A nanobody against a putative 3-methyladenine DNA glycosylase

A tryptophan stood in a surface loop of our target, a putative 3-methyladenine DNA glycosylase from Pseudobdellovibrionaceae, and the starting nanobody gathered around its ring. All structures and binding outcomes here came from computation, and none was measured in an experiment.

The target sequence was: MGRVLPMSFYRRRTVQVAQELLGHVLIHELRPGHCVAGRIVETEAYLGNEDPACHSYNNRRTERTEVMYRAGGFSYVYFIYGMYFCFNVVTEKKDKAEAVLIRALEPLEGIDKMKKLRRTQNEKILCAGPGRLCQALGIDRGLNGLPLHQPPLWIEEGIAAPQIVAGERIGIAQPEARSWPLRFCLKDSPYVSRRVWGPA

The starting nanobody was: QVQLVEYGGGSVQAGGYLRLSCVASGSTSSIDIMGWYRQAPGKERELVASIFIAGATYYADSVKGRFTISRDNAKNTVYLQMNSLKPEDTAVYYCAAGDGSSISPDYWGQGTQVTVSS

Computed backbone of the complex, before any changes:
Amino acid sequence: MGRVLPMSFYRRRTVQVAQELLGHVLIHELRPGHCVAGRIVETEAYLGNEDPACHSYNNRRTERTEVMYRAGGFSYVYFIYGMYFCFNVVTEKKDKAEAVLIRALEPLEGIDKMKKLRRTQNEKILCAGPGRLCQALGIDRGLNGLPLHQPPLWIEEGIAAPQIVAGERIGIAQPEARSWPLRFCLKDSPYVSRRVWGPA
Amino acid sequence: QVQLVEYGGGSVQAGGYLRLSCVASGSTSSIDIMGWYRQAPGKERELVASIFIAGATYYADSVKGRFTISRDNAKNTVYLQMNSLKPEDTAVYYCAAGDGSSISPDYWGQGTQVTVSS
Repeated sequence: MGRVLPMSFYRRRTVQVAQELLGHVLIHELRPGHCVAGRIVETEAYLGNEDPACHSYNNRRTERTEVMYRAGGFSYVYFIYGMYFCFNVVTEKKDKAEAVLIRALEPLEGIDKMKKLRRTQNEKILCAGPGRLCQALGIDRGLNGLPLHQPPLWIEEGIAAPQIVAGERIGIAQPEARSWPLRFCLKDSPYVSRRVWGPA
Repeated sequence: QVQLVEYGGGSVQAGGYLRLSCVASGSTSSIDIMGWYRQAPGKERELVASIFIAGATYYADSVKGRFTISRDNAKNTVYLQMNSLKPEDTAVYYCAAGDGSSISPDYWGQGTQVTVSS
């Protein structure tokens, strides 16, 4: 178990946070002494006003996106109609509405609970996708807008200086959103939702 | 502002190799990501490879296993080692850079021609 990531970790450039979250451990304390946890293996950066794929594109500010305008370090959890919850980490300084989507985890703690919640015995798919990981960790709307340095939902240091590969963000309809590859994965992790083939 | 200058373009036979370099000058402390785009005649410009200051790398499917991107942060230089070149790799290659605040490059080089003969 490593050090809990301070709020200042998230108050940096979103692309940097997206990469540096990889290898760290997301923890949800379901109740005292009962945790589910996974290592972050896949993230995506959403760059706010300039990013057509981001909820805050063109400075969109609604009740739903209001949490994105806080200083970095808060959860942003929302439901995609007819699908599933997504868990994001708010980044940057106050009023710069950017976030990192957590797309996949390697299950580490509370795996039997995750298997029950996901109704599968296959550990590789427990947390391999944004909806899957939220279901496995019991993350829903009640965990929106929480500071990520304290219970019940926080991130601890994990693997130091991991090797990272980049790829295109998944499910993006806008062609211009493919200019920089803003999806990041731990190299060679079997727990990612979609593989990024590494160099040579 | 940032200026990008490419070096190392030229002509080679299929199966050959070239190494491109791109030197950044000016206000370079803000650069987070550098990469290489290419544009063949009649085609749209496409991202070939990129590298982030934290070390993440990206390769287009068409060049994976053949091309390697690297950077020397002390020299503000990014390299593209191009092995096993094919005629389909013929294009103008552009260096690009950004500070990570936008989904698109902020700065572009003038481009260097790479020609691969069959």

We numbered each chain sequentially, without an antibody scheme. That tryptophan was Trp180, and against it lay the binder's Ile33, Tyr37, Ser50 and Pro105. Nearby, the binder's CDR2 loop covered the target's Gln19, Ile164, Ala166, Pro181 and Phe184. A script chose the mutations, and each trial was built on and compared with the best design so far, the reference.

In the first trial, incorporating S30T was predicted to reduce affinity. Ser30, in CDR1, had made a backbone hydrogen bond to the target's Arg13, and the variant could not be placed reliably. Threonine's extra methyl group may have disturbed the loop, but we kept the starting design without a clear explanation.

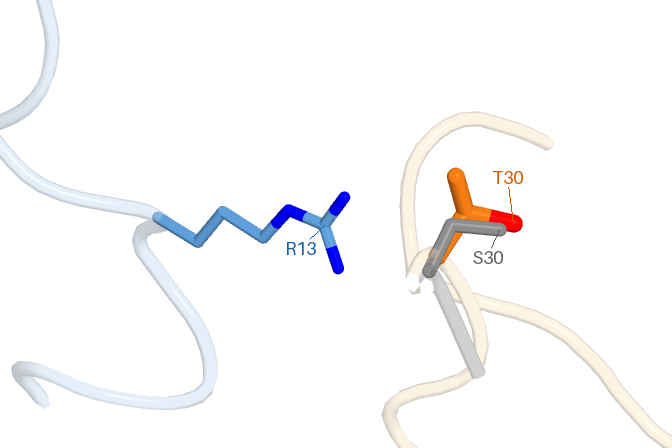
S30T is laid onto the earlier pose near target Arg13, with the old side chain gray, the new one orange and target residues blue. The close-ups each come from a single predicted structure, whose polar contacts are dashed; the text goes by what most predictions agree on, which may be fewer bonds.

For S104T/D106K in CDR3, we computed much tighter binding. Ser104 had made a backbone hydrogen bond to the target's Trp180, whereas threonine only brushed Arg178, Ser179 and Trp180. Position 106 reversed its charge but had no lasting target contact either way. These contacts did not explain the gain, and neither mutation could be credited alone. This variant became the reference.

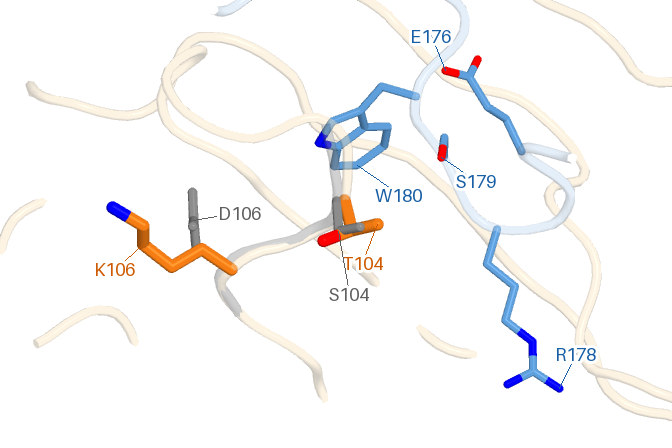
S104T/D106K is shown with target Glu176, Arg178, Ser179 and Trp180.

Once A56W/G100S was adopted, the binder was expected to hold the target far more loosely. Ala56, in CDR2, had nestled against the target's Gln19, Ile164 and Phe184, its backbone hydrogen bonded to Gln19. Gly100, in CDR3, had only grazed the target's Val15 and Leu47. No dependable pose emerged. Tryptophan was plausibly too large for alanine's niche, though the serine could have contributed, and we kept neither.

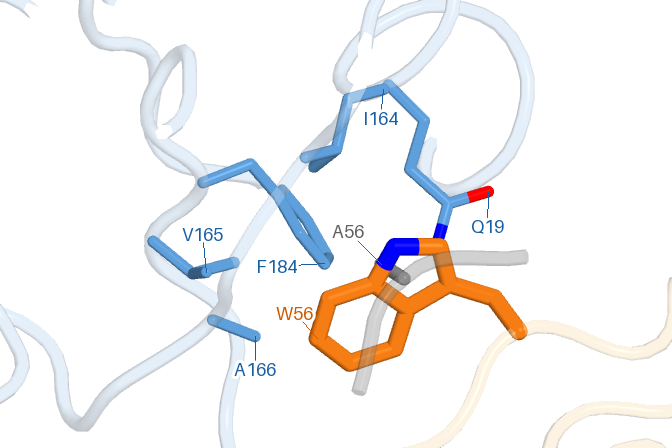
A56W is shown with target Gln19, Ile164, Val165, Ala166 and Phe184.

The D99F change in CDR3 seemed to hurt predicted binding. Asp99 had made a backbone hydrogen bond to the target's Arg13, while phenylalanine found no steady partner. The binder's Ile103 gained packing against Trp180, but its Tyr37 lost contact with Trp180 and Arg178, including a hydrogen bond to the Arg178 backbone. The effect apparently spread across the interface, and Asp99 stayed.

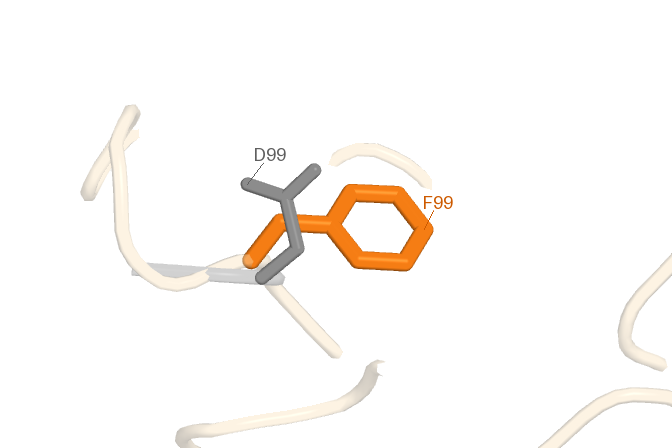
D99F is shown with no target residue close enough to be drawn.

The model suggested that G100L left affinity lower than before. Where glycine had skimmed the target's Val15 and Leu47, leucine pressed against Val15 and Trp180. Such nonpolar contact often helps, but perhaps CDR3 needed glycine's backbone freedom more. The reference stood.

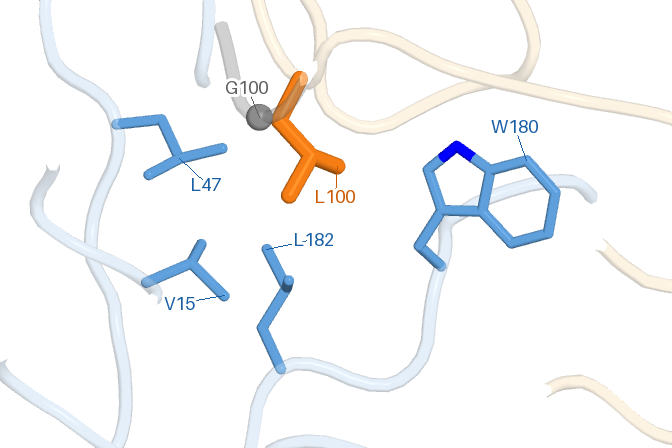
G100L is shown with target Val15, Leu47, Trp180 and Leu182.

Incorporating P105F was predicted to cut affinity sharply. Pro105, in CDR3, had rested on the target's Trp180, and with phenylalanine the model found no convincing complex. Proline offers a compact ring while restraining the backbone, and an aromatic side chain presumably could not replace that combination. We kept the proline.

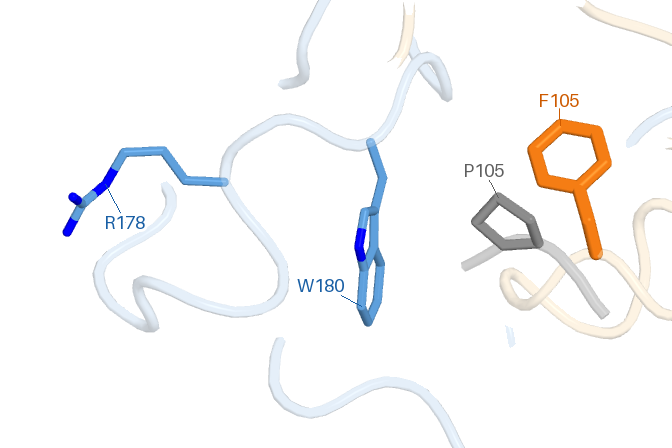
P105F is shown with target Arg178 and Trp180.

For S30Q/F52L, we computed much weaker binding. The binder's Ser30 had bonded to Arg13 through the backbone, and Phe52, in CDR2, had lain against the target's Val15, Gln19, Pro181 and Phe184. The variant's placement was uncertain. Leucine may have filled that patch poorly, but changing Ser30 had already proved costly, so we could not divide the blame. Both mutations were dropped.

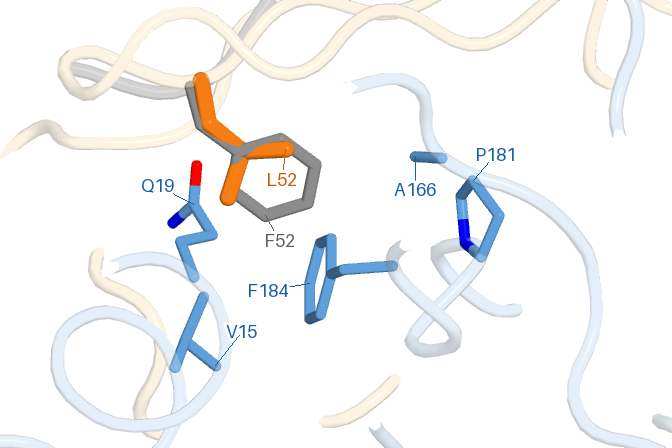
F52L is shown with target Val15, Gln19, Ala166, Pro181 and Phe184.

With G98L adopted, the modelled binder held the target much more loosely. Gly98, in CDR3, had made only glancing contact with the target's Trp180, and leucine left no reliable pose. We inferred that a side chain here either crowded the tryptophan or distorted the loop, and retained glycine.

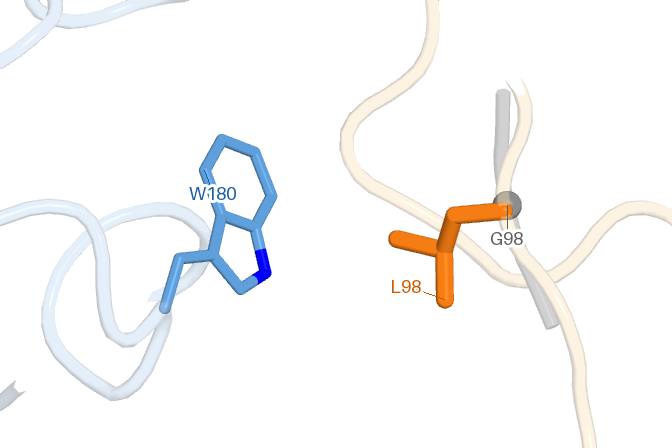
G98L is shown with target Trp180.

The D32T change in CDR1 seemed to help predicted binding. Aspartate had lightly touched the target's Arg13 and Val15, and threonine touched just Val15, still lightly. A neutral, partly nonpolar side chain may have suited the valine's surroundings better than a charge did, though the contacts said little. This became the reference, carrying D32T along with S104T/D106K.

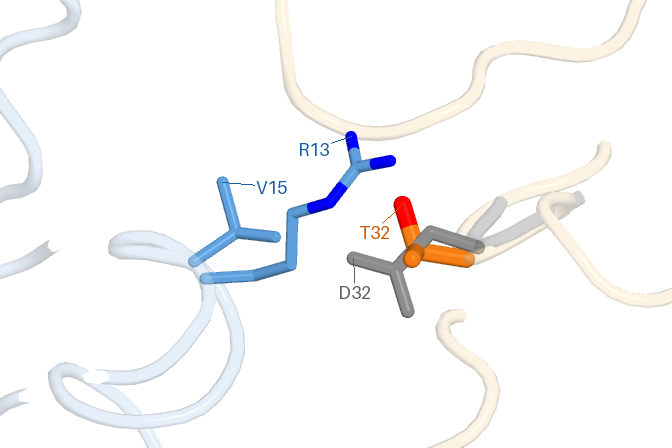
D32T is shown with target Arg13 and Val15.

The model suggested that F52W/G98L left affinity far lower than before. In the new reference, Phe52 sat against the target's Gln19, Pro181, Leu182 and Phe184, and Gly98 still grazed Trp180. The variant had no trustworthy pose. Because G98L had been so damaging alone, we learned little about tryptophan at position 52, and discarded the pair.

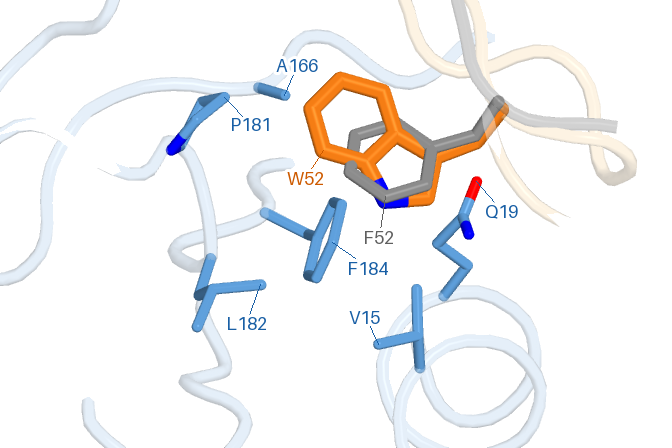
F52W is shown with target Val15, Gln19, Ala166, Pro181, Leu182 and Phe184.

Incorporating A54L/S102E was predicted to leave affinity about the same. In CDR2, leucine extended alanine's contact with the target's Gln19 to Gln16 and Glu20. In CDR3, glutamate brushed the target's Leu47 and Trp180 as serine had, but no longer Glu50. The binder's Phe52 also exchanged contact with Leu182 for Val15 and Ala166. Either both mutations were tolerated or their effects cancelled, and the reference remained.

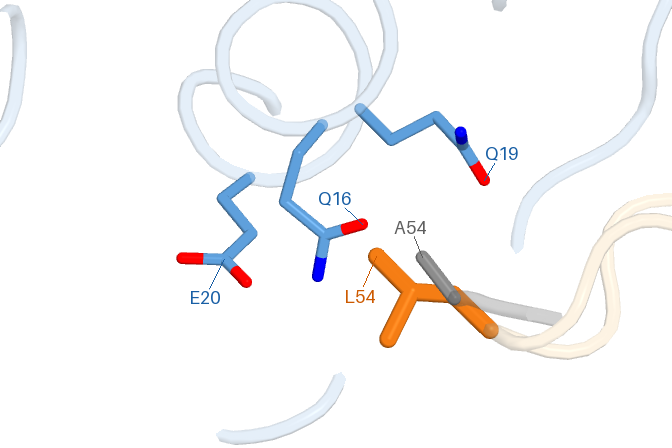
A54L is shown with target Gln16, Gln19 and Glu20.

For F52L/T104S, we computed far weaker binding. The pair removed the aromatic ring from the target's Pro181 and Phe184 patch and restored serine where Thr104 now leaned on the target's Ser179. The model could not settle on a complex. Lost nonpolar surface at either position might have been responsible, and we kept neither mutation.

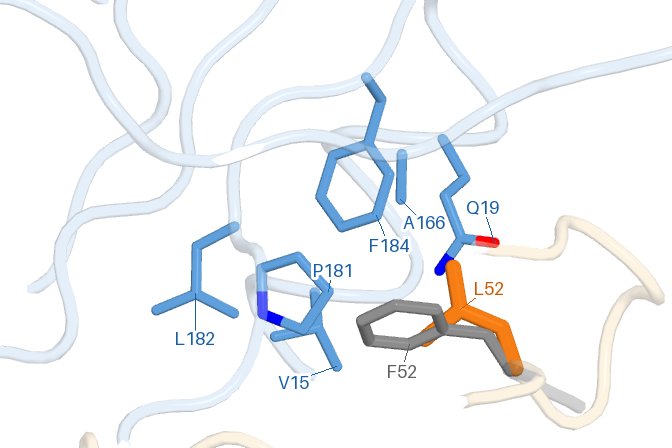
F52L is laid onto the earlier pose beside target Val15, Gln19, Ala166, Pro181, Leu182 and Phe184.

Once F52N was adopted, the binder was expected to grip the target much more loosely. Asparagine put a small polar amide where phenylalanine had met the target's Gln19, Pro181, Leu182 and Phe184, and no reliable pose remained. This mutation isolated the position, suggesting that the largely nonpolar patch favored phenylalanine's size and shape. Phe52 stayed.

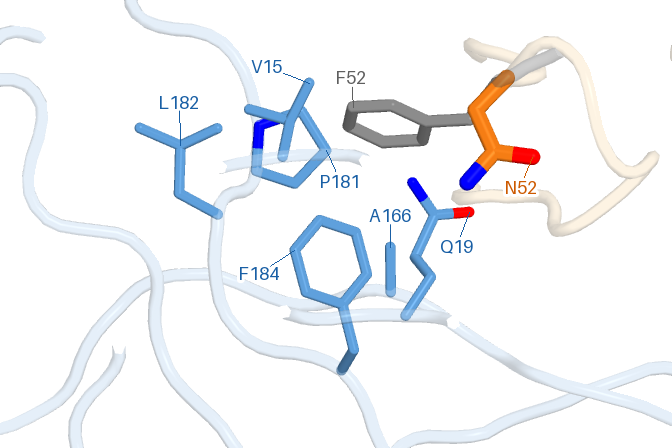
F52N is laid onto the earlier pose beside target Val15, Gln19, Ala166, Pro181, Leu182 and Phe184.

The G98V/S101W change in CDR3 seemed to hurt predicted binding badly. Gly98 had skimmed the target's Trp180, and Ser101 its Leu47 and Glu50. With both enlarged, the binder could not be placed with confidence. That fitted a lack of room at position 98, though the new tryptophan could equally have interfered. We set both aside.

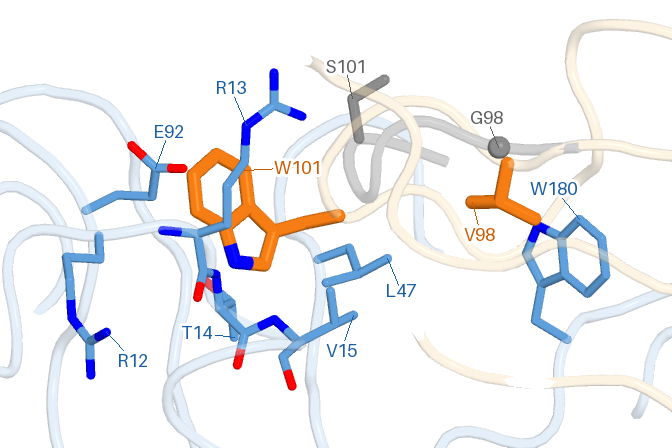
G98V/S101W is laid onto the earlier pose near target Arg12, Arg13, Thr14, Val15, Leu47, Glu92 and Trp180.

The model suggested that P105T left affinity much lower than before. Proline's ring had lain on the target's Trp180, and threonine gave no dependable complex. Since both a small and a large replacement had fared poorly, proline's shape or rigidity probably mattered more than size alone. It stayed.

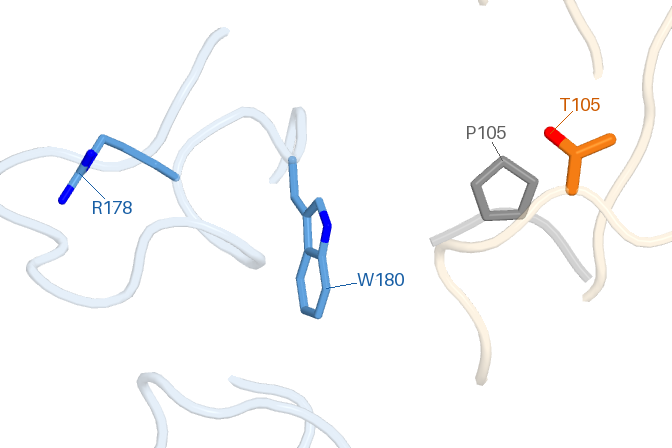
P105T is shown with target Arg178 and Trp180.

Incorporating S101G was predicted to reduce affinity. Serine had lightly touched the target's Leu47 and Glu50, while glycine grazed Arg13 and Leu47, and the binder's Phe52 lost contact with Leu182. Added flexibility in CDR3 may have let the binder shift, so we retained serine.

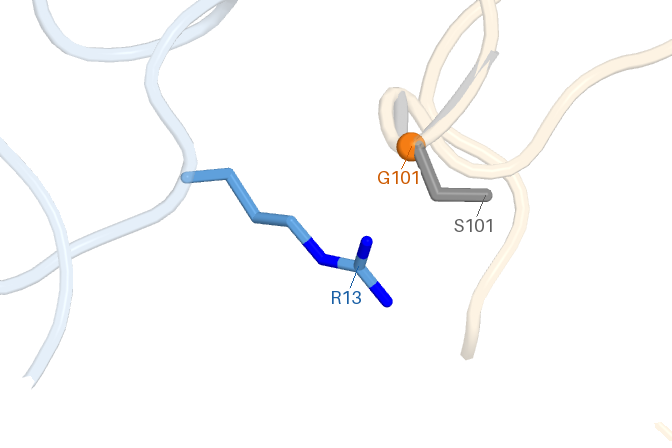
S101G is shown with target Arg13.

The best design overall was therefore D32T/S104T/D106K, with a confidently modelled interface and much stronger predicted binding than the start.

Its sequence was: QVQLVEYGGGSVQAGGYLRLSCVASGSTSSITIMGWYRQAPGKERELVASIFIAGATYYADSVKGRFTISRDNAKNTVYLQMNSLKPEDTAVYYCAAGDGSSITPKYWGQGTQVTVSS

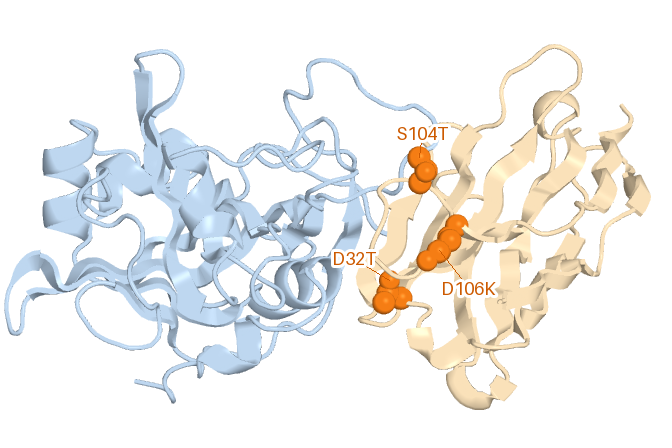
The final complex is shown with the target pale blue, the binder pale orange and side chains that differ from the start as orange spheres.

So what did this target want? The predictions favored enclosing its Trp180 with the binder's Ile33, Tyr37, Ser50 and rigid Pro105, while Ile103 paired with its backbone. They favored phenylalanine at binder position 52 against the Pro181 and Phe184 patch and, less certainly, a small residue at 56. Alongside, the binder's Thr57 made backbone hydrogen bonds with the target's Ile164 and Ala166, and Tyr58 covered Ala166, Gly167 and Pro181. Of these binder positions, only 52, 56 and 105 were varied, so the others' roles rested on the modelled structure.

Around that core, the predictions favored serine at binder positions 30 and 101, aspartate at 99, threonine at 32, and Thr104 together with Lys106. They argued against replacing Pro105, making position 52 small and polar, or putting bulk on Gly98 or Gly100, even where it added contact with the target.